# Reading a nanobody's interface with a STAS-like domain

A glutamate in a loop of the target lies amid hydrogen-bonding, aromatic and positively charged side chains from a nanobody's CDR3. That target is a STAS-like domain-containing protein from Flavobacterium. Every structure here is predicted, and every verdict on binding is computed from those structures rather than measured.

Target sequence: MNVKMLSFGSSLSSRLKGREVFNIIKPDVLASDLLVLDFEGINLMTLSFGTELFDSLNYNGKENIEIINANQKIESIIKFCMTNLKPVLA

Starting nanobody: QVQLQESGGGLVQAGGSLRLSCAASGRTSFIQTMGWFRQAPGKEREFVAAVNLFTGDTYNADSVKGRFTISRDNAKNTVSLQMNSLKPEDTAVYYCAAATNPFLRERSFLYWGQGTQVTVSS

Modelled complex:
């Protein structure tokens, strides 16, 4: 599954937006083994957006996520979000 | 894509030591966990040891605790497994594996090496 984040706007901010994006992609994401998030064209992602998106993916059992085309600032936020993930019970 | 290359396997006497290495290349910036699984003939592949590259935390399976030590080279996305006090039951193909998450179950690892044979003779 490949998700072009730019389809949600070039600035990805707020917890509410993170929830909305997750709800849109959820059916397709949960049906696939690998999720690729493509950050081409994304100029801004806030910590609140990233935390909500990645926590929602994790809570729903999506572990295998690949990130492509993120700039350095967005990469740093994503790594912070990924470091803070909690294990999901099997 | 990420490529994993193991080295350091071989034949050793029981009680001896080996050091395995695994180097990651390609799109490595999001690799959070690197580690080792092993598979003995006729058995399922099992977790051996891992390190979280973001936090530095290390994890060992109970069967190797106190005998095997995983370490990382901070500059190169390389992990090593120091295997001491080797026993015949450690004989297996050892696989390097890498994940973009902090979890340690086999299904959580996206990238796998080809494996390196470790044989411990009595």
């Amino acid at each position: 599954m490949n998700v072009k984040m730019l389809s949600f706007g070039s600035s990805l901010s707020s917890r509410l937006k993170g929830r909305e994006v997750f709800n849109i992609i959820k059916p397709d994401v949960l049906a696939s083994d690998l999720l690729v998030l493509d950050f081409e064209g994304i100029n801004l992602m806030t910590l609140s957006f990233g935390t909500e998106l990645f926590d929602s993916l994790n809570y729903n059992g999506k572990e295998n996520i690949e990130i492509i085309n993120a700039n350095q600032k967005i990469e740093s936020i994503i790594k912070f979000c990924m470091t803070n993930l909690k294990p999901v019970l099997a | 894509q990420v490529q994993l290359q193991e080295s350091g396997g071989g034949l050793v006497q029981a009680g001896g030591s080996l050091r395995l290495s695994c180097a990651a290349s390609g799109r490595t910036s999001f690799i959070q966990t690197m580690g080792w699984f092993r598979q003995a003939p006729g058995k399922e592949r099992e977790f051996v040891a891992a390190v979280n590259l973001f936090t530095g935390d290390t994890y060992n399976a109970d069967s190797v605790k106190g005998r095997f030590t995983i370490s990382r080279d901070n500059a190169k996305n390389t992990v090593s497994l120091q295997m001491n006090s080797l026993k015949p039951e450690d004989t297996a193909v050892y696989y390097c594996a890498a994940a973009t998450n902090p979890f340690l179950r086999e299904r959580s690892f996206l990238y796998w090496g080809q494996g390196t044979q470790v044989t411990v003779s009595s």

Numbering runs sequentially along each chain, with no antibody scheme, and the glutamate is target Glu63. Each step changes the nanobody and is compared with the parent sequence, the best design so far. Only favored steps are carried forward.

## The helix face and the Glu63 loop

What does Phe30Val do in CDR1? Predicted affinity is far lower. The binder's phenylalanine lies against target Ile67 and helix residues Glu75, Ile78 and Lys79, whereas the variant has no reliable pose. Valine may be too short to reach across this patch.

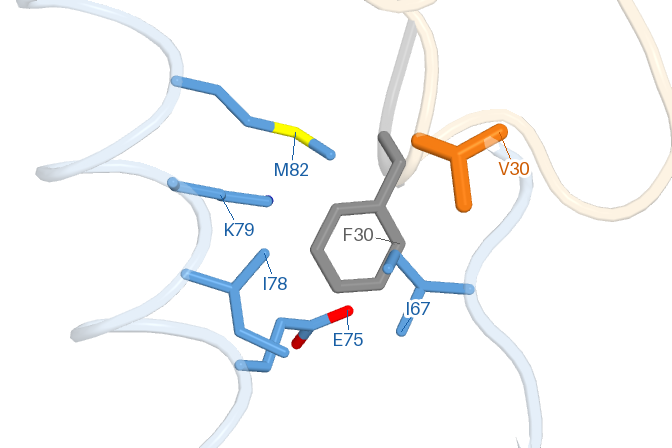
Phe30Val laid onto the parent's pose, with the old side chain gray, the new one orange, and target Ile67, Glu75, Ile78 and Lys79 blue. The close-ups each come from a single predicted structure, whose polar contacts are dashed; a bond that most other predictions lack is treated as absent in the text.

How does Phe103Leu fare in CDR3? The calculation disfavors it. The ring touches target Asn58, Glu63, Lys86 and Pro87, and with leucine the placement becomes uncertain. Hydrophobicity alone seems insufficient for this largely polar surface.

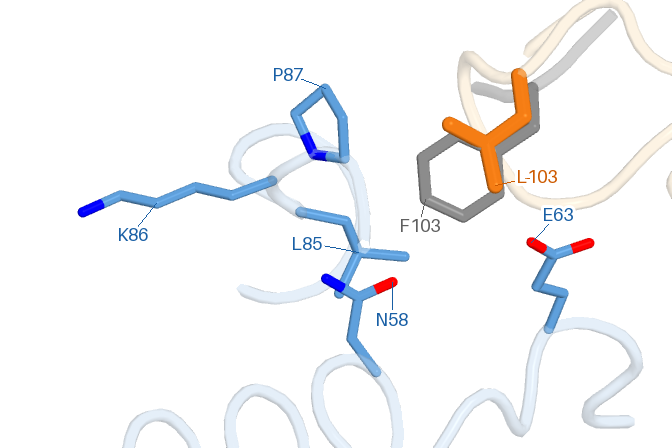
Phe103Leu beside target Asn58, Glu63, Lys86 and Pro87.

What about Phe103Trp, Arg107Leu and Ser108Asp together? They are strongly disfavored. In the parent sequence, Arg107 hydrogen-bonds through its backbone to target Asn64, and Ser108 bonds to target Glu63. No dependable complex emerges. Aspartate might repel the glutamate, but its effect is not isolated.

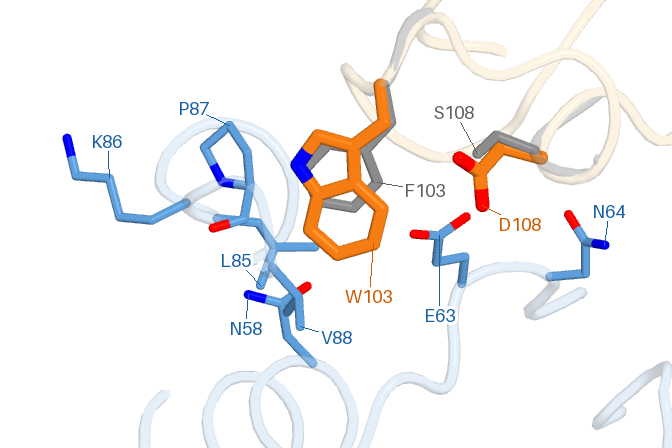
Phe103Trp and Ser108Asp laid onto the parent's pose near target Asn58, Glu63 and Asn64.

Where do Thr100Val and Leu104Thr take us? Predicted affinity is lower, and the pose is unresolved. Binder Thr100 hydrogen-bonds to the backbone of target Ile65 through a hydroxyl that valine lacks, while binder Leu104 has no steady partner to lose.

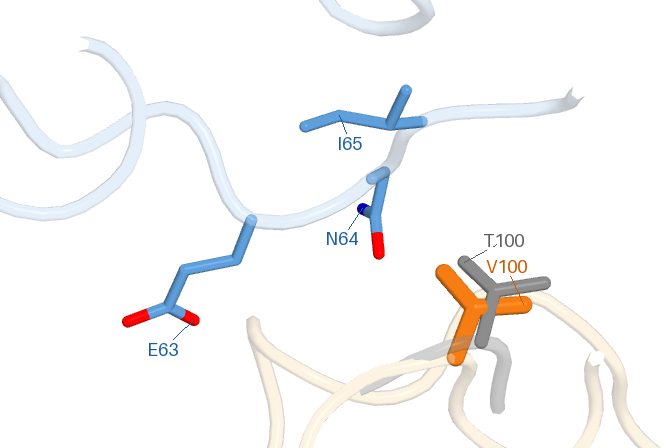
Thr100Val beside target Glu63, Asn64 and Ile65.

What if Phe30Trp, Phe103Gly and Ser108Ala come together? The calculation strongly disfavors them and cannot place the binder reliably. One contacting ring grows, another disappears, and a hydroxyl bonded to target Glu63 is removed. Any of these could contribute.

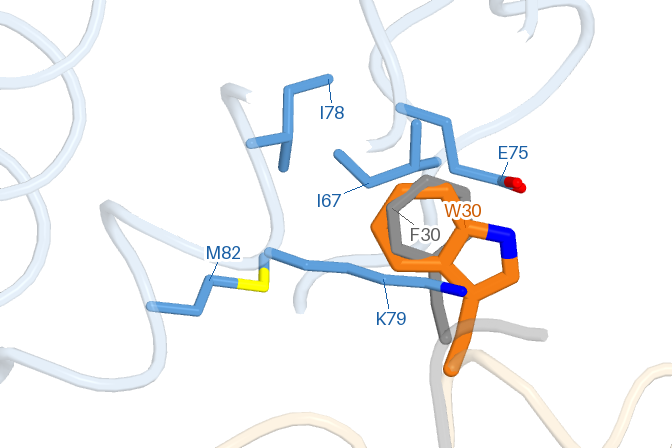
Phe30Trp beside target Ile67, Glu75, Ile78 and Lys79.

## The strand edge and its neighbors

How do Asn101Thr and Leu110Ile compare with the parent sequence? Predicted affinity is higher, and both CDR3 changes are carried forward. Threonine preserves the hydrogen bond to the backbone of target Glu63. Isoleucine still rests on target Leu34 and Asn64 and also reaches Glu66. Binder Phe103 gains contact with target Leu85, while binder Arg107 loses its backbone bond to target Asn64. Beta-branched residues may suit the loop's shape along this strand, though neither change is tested alone.

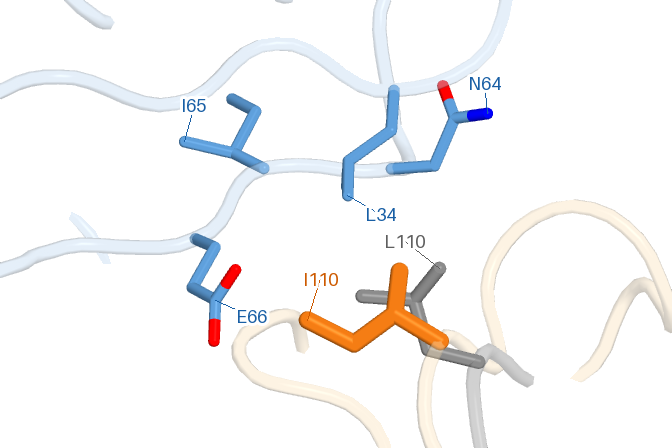
Leu110Ile beside target Leu34, Asn64 and Glu66.

What happens with Phe30Val and Arg107Asp on this background? The pair is heavily disfavored, with no trustworthy pose. Valine again shortens the side chain facing the helix, and aspartate reverses the charge of binder Arg107, which now forms a salt bridge with target Glu63.

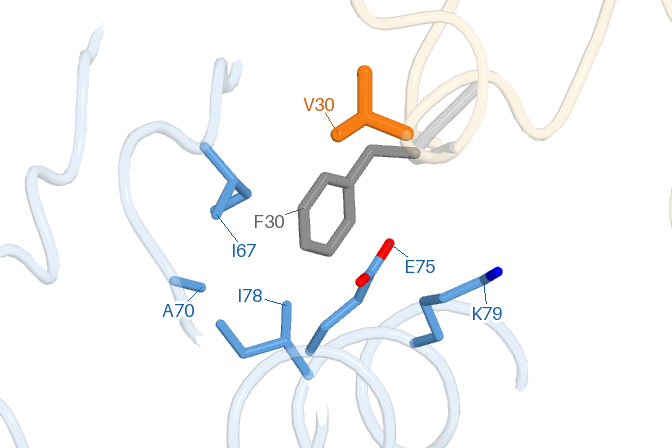
Phe30Val laid onto the parent's pose near target Ile67, Glu75, Ile78 and Lys79.

And Thr101Arg, Arg107Leu and Ile110Arg? Predicted affinity drops sharply, and the new contacts cannot be read. The salt bridge from position 107 is removed, while long, charged side chains replace those meeting the target's Glu63 backbone and its Leu34, Asn64 and Glu66. Crowding is one possibility.

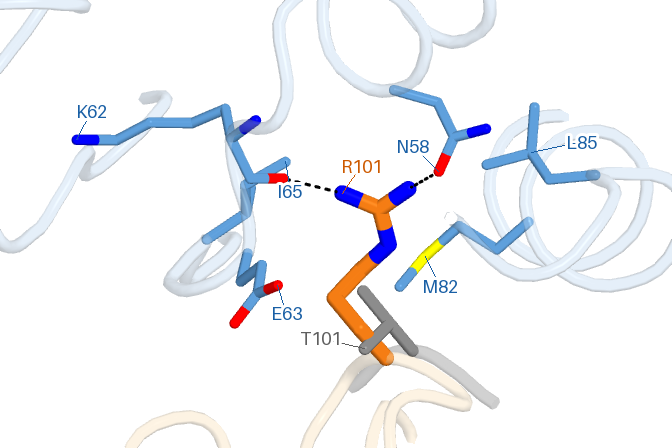
Thr101Arg among target Glu63, Ile65, Met82 and Leu85.

What follows from Thr101Ile, Phe103Leu and Tyr111Ile? They are strongly disfavored, leaving no settled pose. Aliphatic side chains cannot reproduce the hydrogen bonds from binder Thr101 to the target's Glu63 backbone or from binder Tyr111 to target Glu66. Phe103Leu is also disfavored alone.

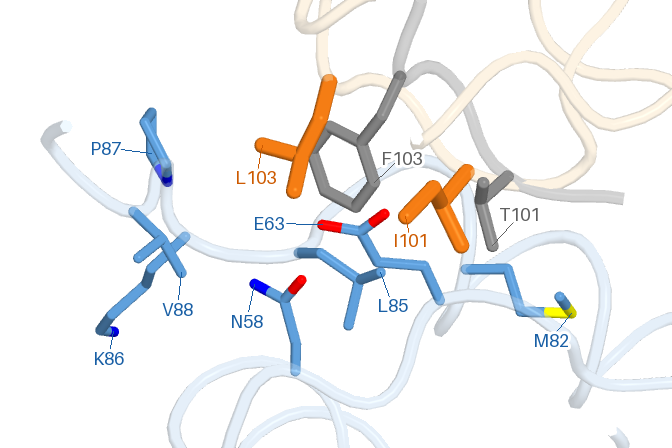
Phe103Leu and Thr101Ile near target Asn58, Glu63, Leu85 and Pro87.

How does Ser108Arg fare next to target Glu63? Predicted affinity is much lower. Serine hydrogen-bonds to that glutamate, yet arginine gives no convincing complex despite its complementary charge. The position may have room only for a small residue.

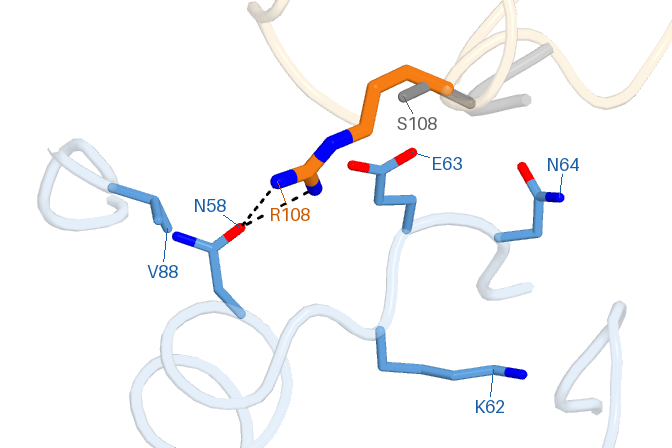
Ser108Arg near target Lys62, Glu63 and Asn64.

What do Phe30Leu, Thr100Val and Ile110Leu do together? The calculation disfavors them by a wide margin. They alter packing on both the target's helix and its strands, and remove the hydroxyl bonded to target Ile65. Without a reliable pose, we cannot apportion the loss.

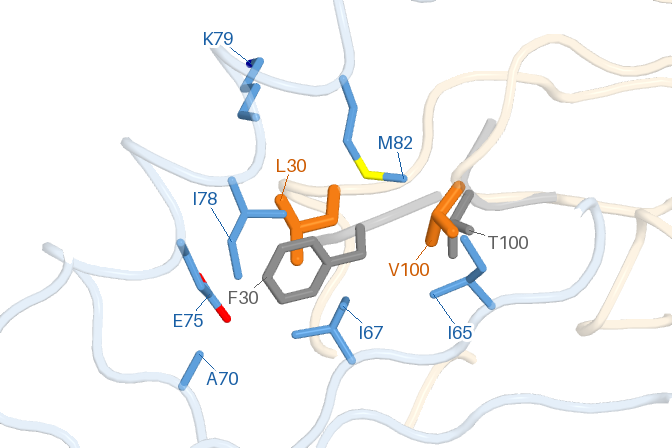
Phe30Leu and Thr100Val near target Ile65, Ile67, Ile78 and Met82.

What about Thr100Val alone? Predicted affinity is lower. Valine touches target Ile65 but cannot bond to its backbone, and binder Thr101 also loses its bond to the target's Glu63 backbone. Since valine and threonine have nearly the same shape, the hydroxyl is probably what matters.

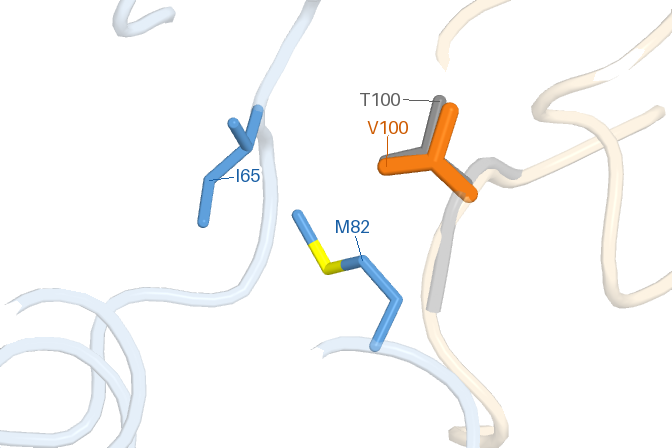
Thr100Val beside target Ile65 and Met82.

## Around target Glu75

How are Ser29Leu and Phe103Arg received? They are strongly disfavored, and the binder's position is uncertain. Binder Ser29 hydrogen-bonds to target Glu75 and, through its backbone, to target Lys79. Leucine lacks the hydroxyl, and arginine would bring positive charge near target Lys86, so either could be costly.

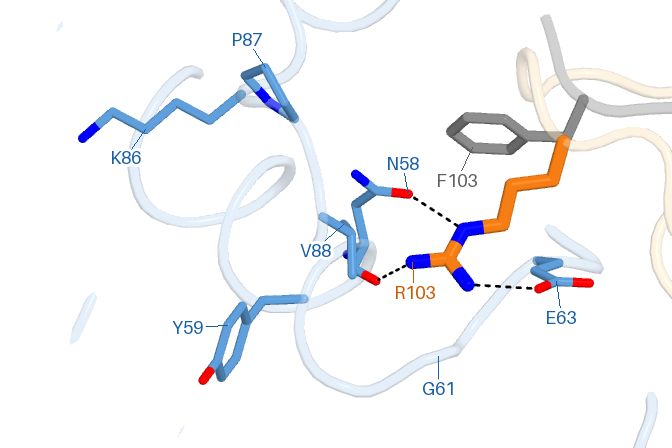
Phe103Arg near target Asn58, Glu63, Lys86 and Val88.

What comes of Phe30Leu, Leu104Thr and Ser108Ala? The calculation favors them, and all three enter the parent sequence. Leucine covers the same target residues as the ring, Ile67, Glu75, Ile78 and Lys79, suggesting that reach matters more than aromaticity. Binder Thr104 has no steady contact, and Ala108 rests against target Glu63 in place of a hydrogen bond.

Elsewhere, binder Arg27 gains a salt bridge to target Glu75 and a bond to the target's Ala70 backbone, and binder Thr101 meets target Ile65. Binder Ser29, Gln32 and Phe103 give up, respectively, bonds to target Lys79 and Met82 and contact with Leu85. Each change also appears in a disfavored combination, so a group's result is a poor guide to its members.

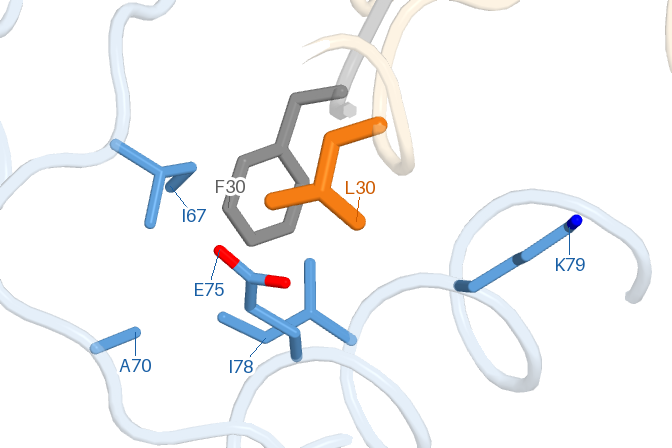
Phe30Leu beside target Ile67, Ala70, Glu75, Ile78 and Lys79.

What is the effect of Arg27Tyr and Gln32Pro in CDR1? Predicted affinity is far lower, with no dependable pose. Tyrosine cannot keep arginine's salt bridge to target Glu75. Binder Gln32 only grazes target Met82, but proline could distort the loop.

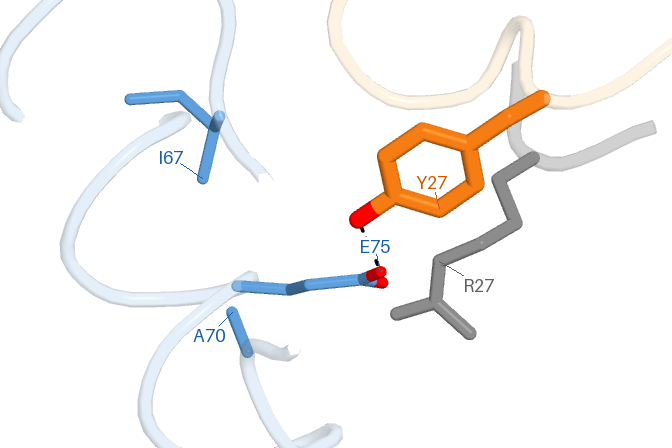
Arg27Tyr near target Ile67, Ala70 and Glu75.

How about Ser29Thr with Phe103Leu? The pair is strongly disfavored. Threonine touches target Glu75 without serine's hydrogen bond, while leucine, like the ring in this parent sequence, leans on target Glu63. Binder Ile110 picks up target Leu34, but binder Thr101 loses its hold on target Glu63 and Ile65. Modest changes can apparently unsettle their neighbors.

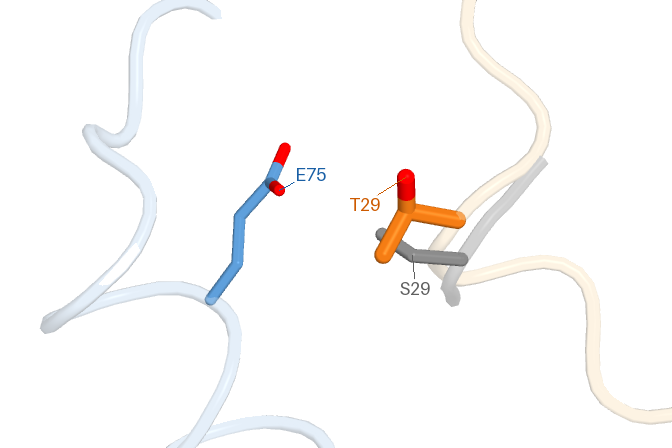
Ser29Thr beside target Glu75.

## The target's tail and the interface rim

What does Phe103Asn do? Predicted affinity is much higher, and the change is kept. Where the ring only leans on target Glu63, asparagine hydrogen-bonds to target Asn58, Glu63 and the Val88 backbone, and nestles against the latter two residues. An amide both donates and accepts hydrogen bonds, which probably suits this polar site better than phenylalanine or leucine.

The binder's framework Phe47 and CDR2 Tyr59 now reach target Ala90 and Leu89, respectively, and binder Gln32 regains its bond to the target's Met82 backbone. In exchange, binder Arg27 loses its bond to target Ala70, and binder Thr101 lets go of target Glu63.

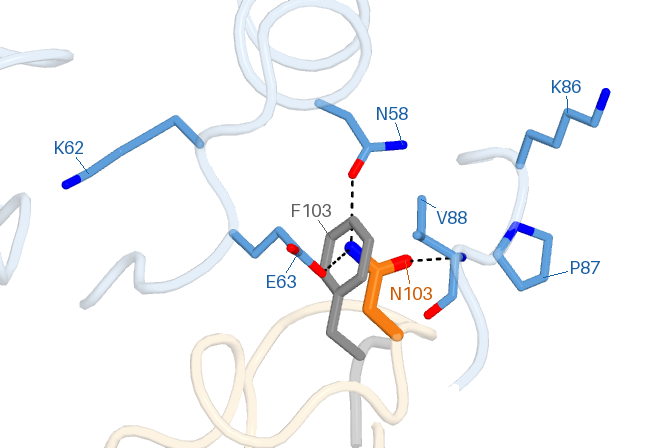
Phe103Asn among target Asn58, Glu63, Pro87 and Val88.

Where do Phe54Trp, Ile110Pro and Tyr111Asn lead? The calculation disfavors them. In CDR2, tryptophan adds target Met82 to the existing contacts with Lys79 and Thr83. Proline keeps target Asn64 and Glu66 but loses Leu34, and the new asparagine bonds to target Glu66 without tyrosine's packing. Binder Thr101 trades target Leu85 for Ile65, Met82 and the Glu63 backbone, while binder Asn103 loses its bonds to target Asn58 and Glu63. These losses may outweigh the gains.

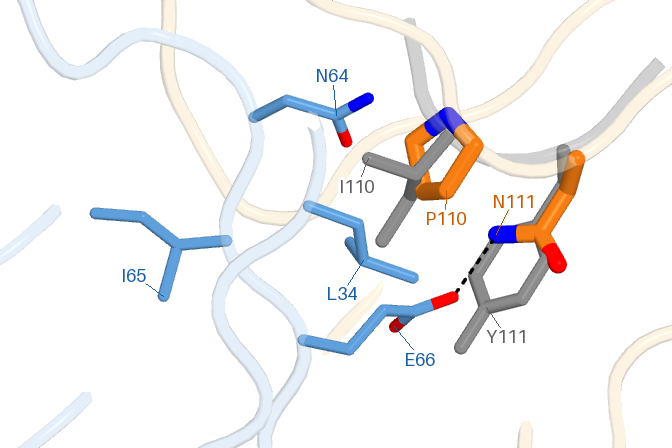
Ile110Pro and Tyr111Asn beside target Leu34, Asn64 and Glu66.

## The whole interface

The best design carries Phe30Leu, Asn101Thr, Phe103Asn, Leu104Thr, Ser108Ala and Leu110Ile. Its predicted affinity is far higher than the starting nanobody's, and its interface is modelled with confidence.

Final sequence: QVQLQESGGGLVQAGGSLRLSCAASGRTSLIQTMGWFRQAPGKEREFVAAVNLFTGDTYNADSVKGRFTISRDNAKNTVSLQMNSLKPEDTAVYYCAAATTPNTRERAFIYWGQGTQVTVSS

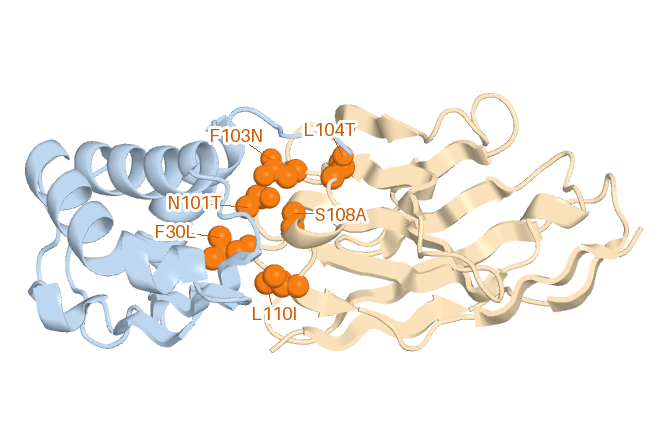
The final complex, with the target pale blue, the binder pale orange and side chains that differ from the start as orange spheres.

So what does this target want? Along its helix, the predictions favor a hydrophobic residue with the reach of leucine or phenylalanine at binder position 30, supported by Phe54 and by hydrogen bonds from Ser29 and Gln32. Along its strands, they favor the hydroxyl of binder Thr100, with Ile110 and Tyr111 covering the neighboring surface.

Around target Glu63, they favor a compact amide at binder position 103, a small residue at 108 and salt bridges from Arg105 and Arg107. Toward the tail, binder Thr101 and Pro102 cover target Leu85, and binder Thr104 bonds to the backbone of target Val88 and Ala90.

Single changes argue against valine at binder position 30 or 100, leucine at 103 and arginine at 108. The predictions also disfavor replacing binder Arg27, Ser29, Arg107 or Tyr111, though that evidence comes only from combinations.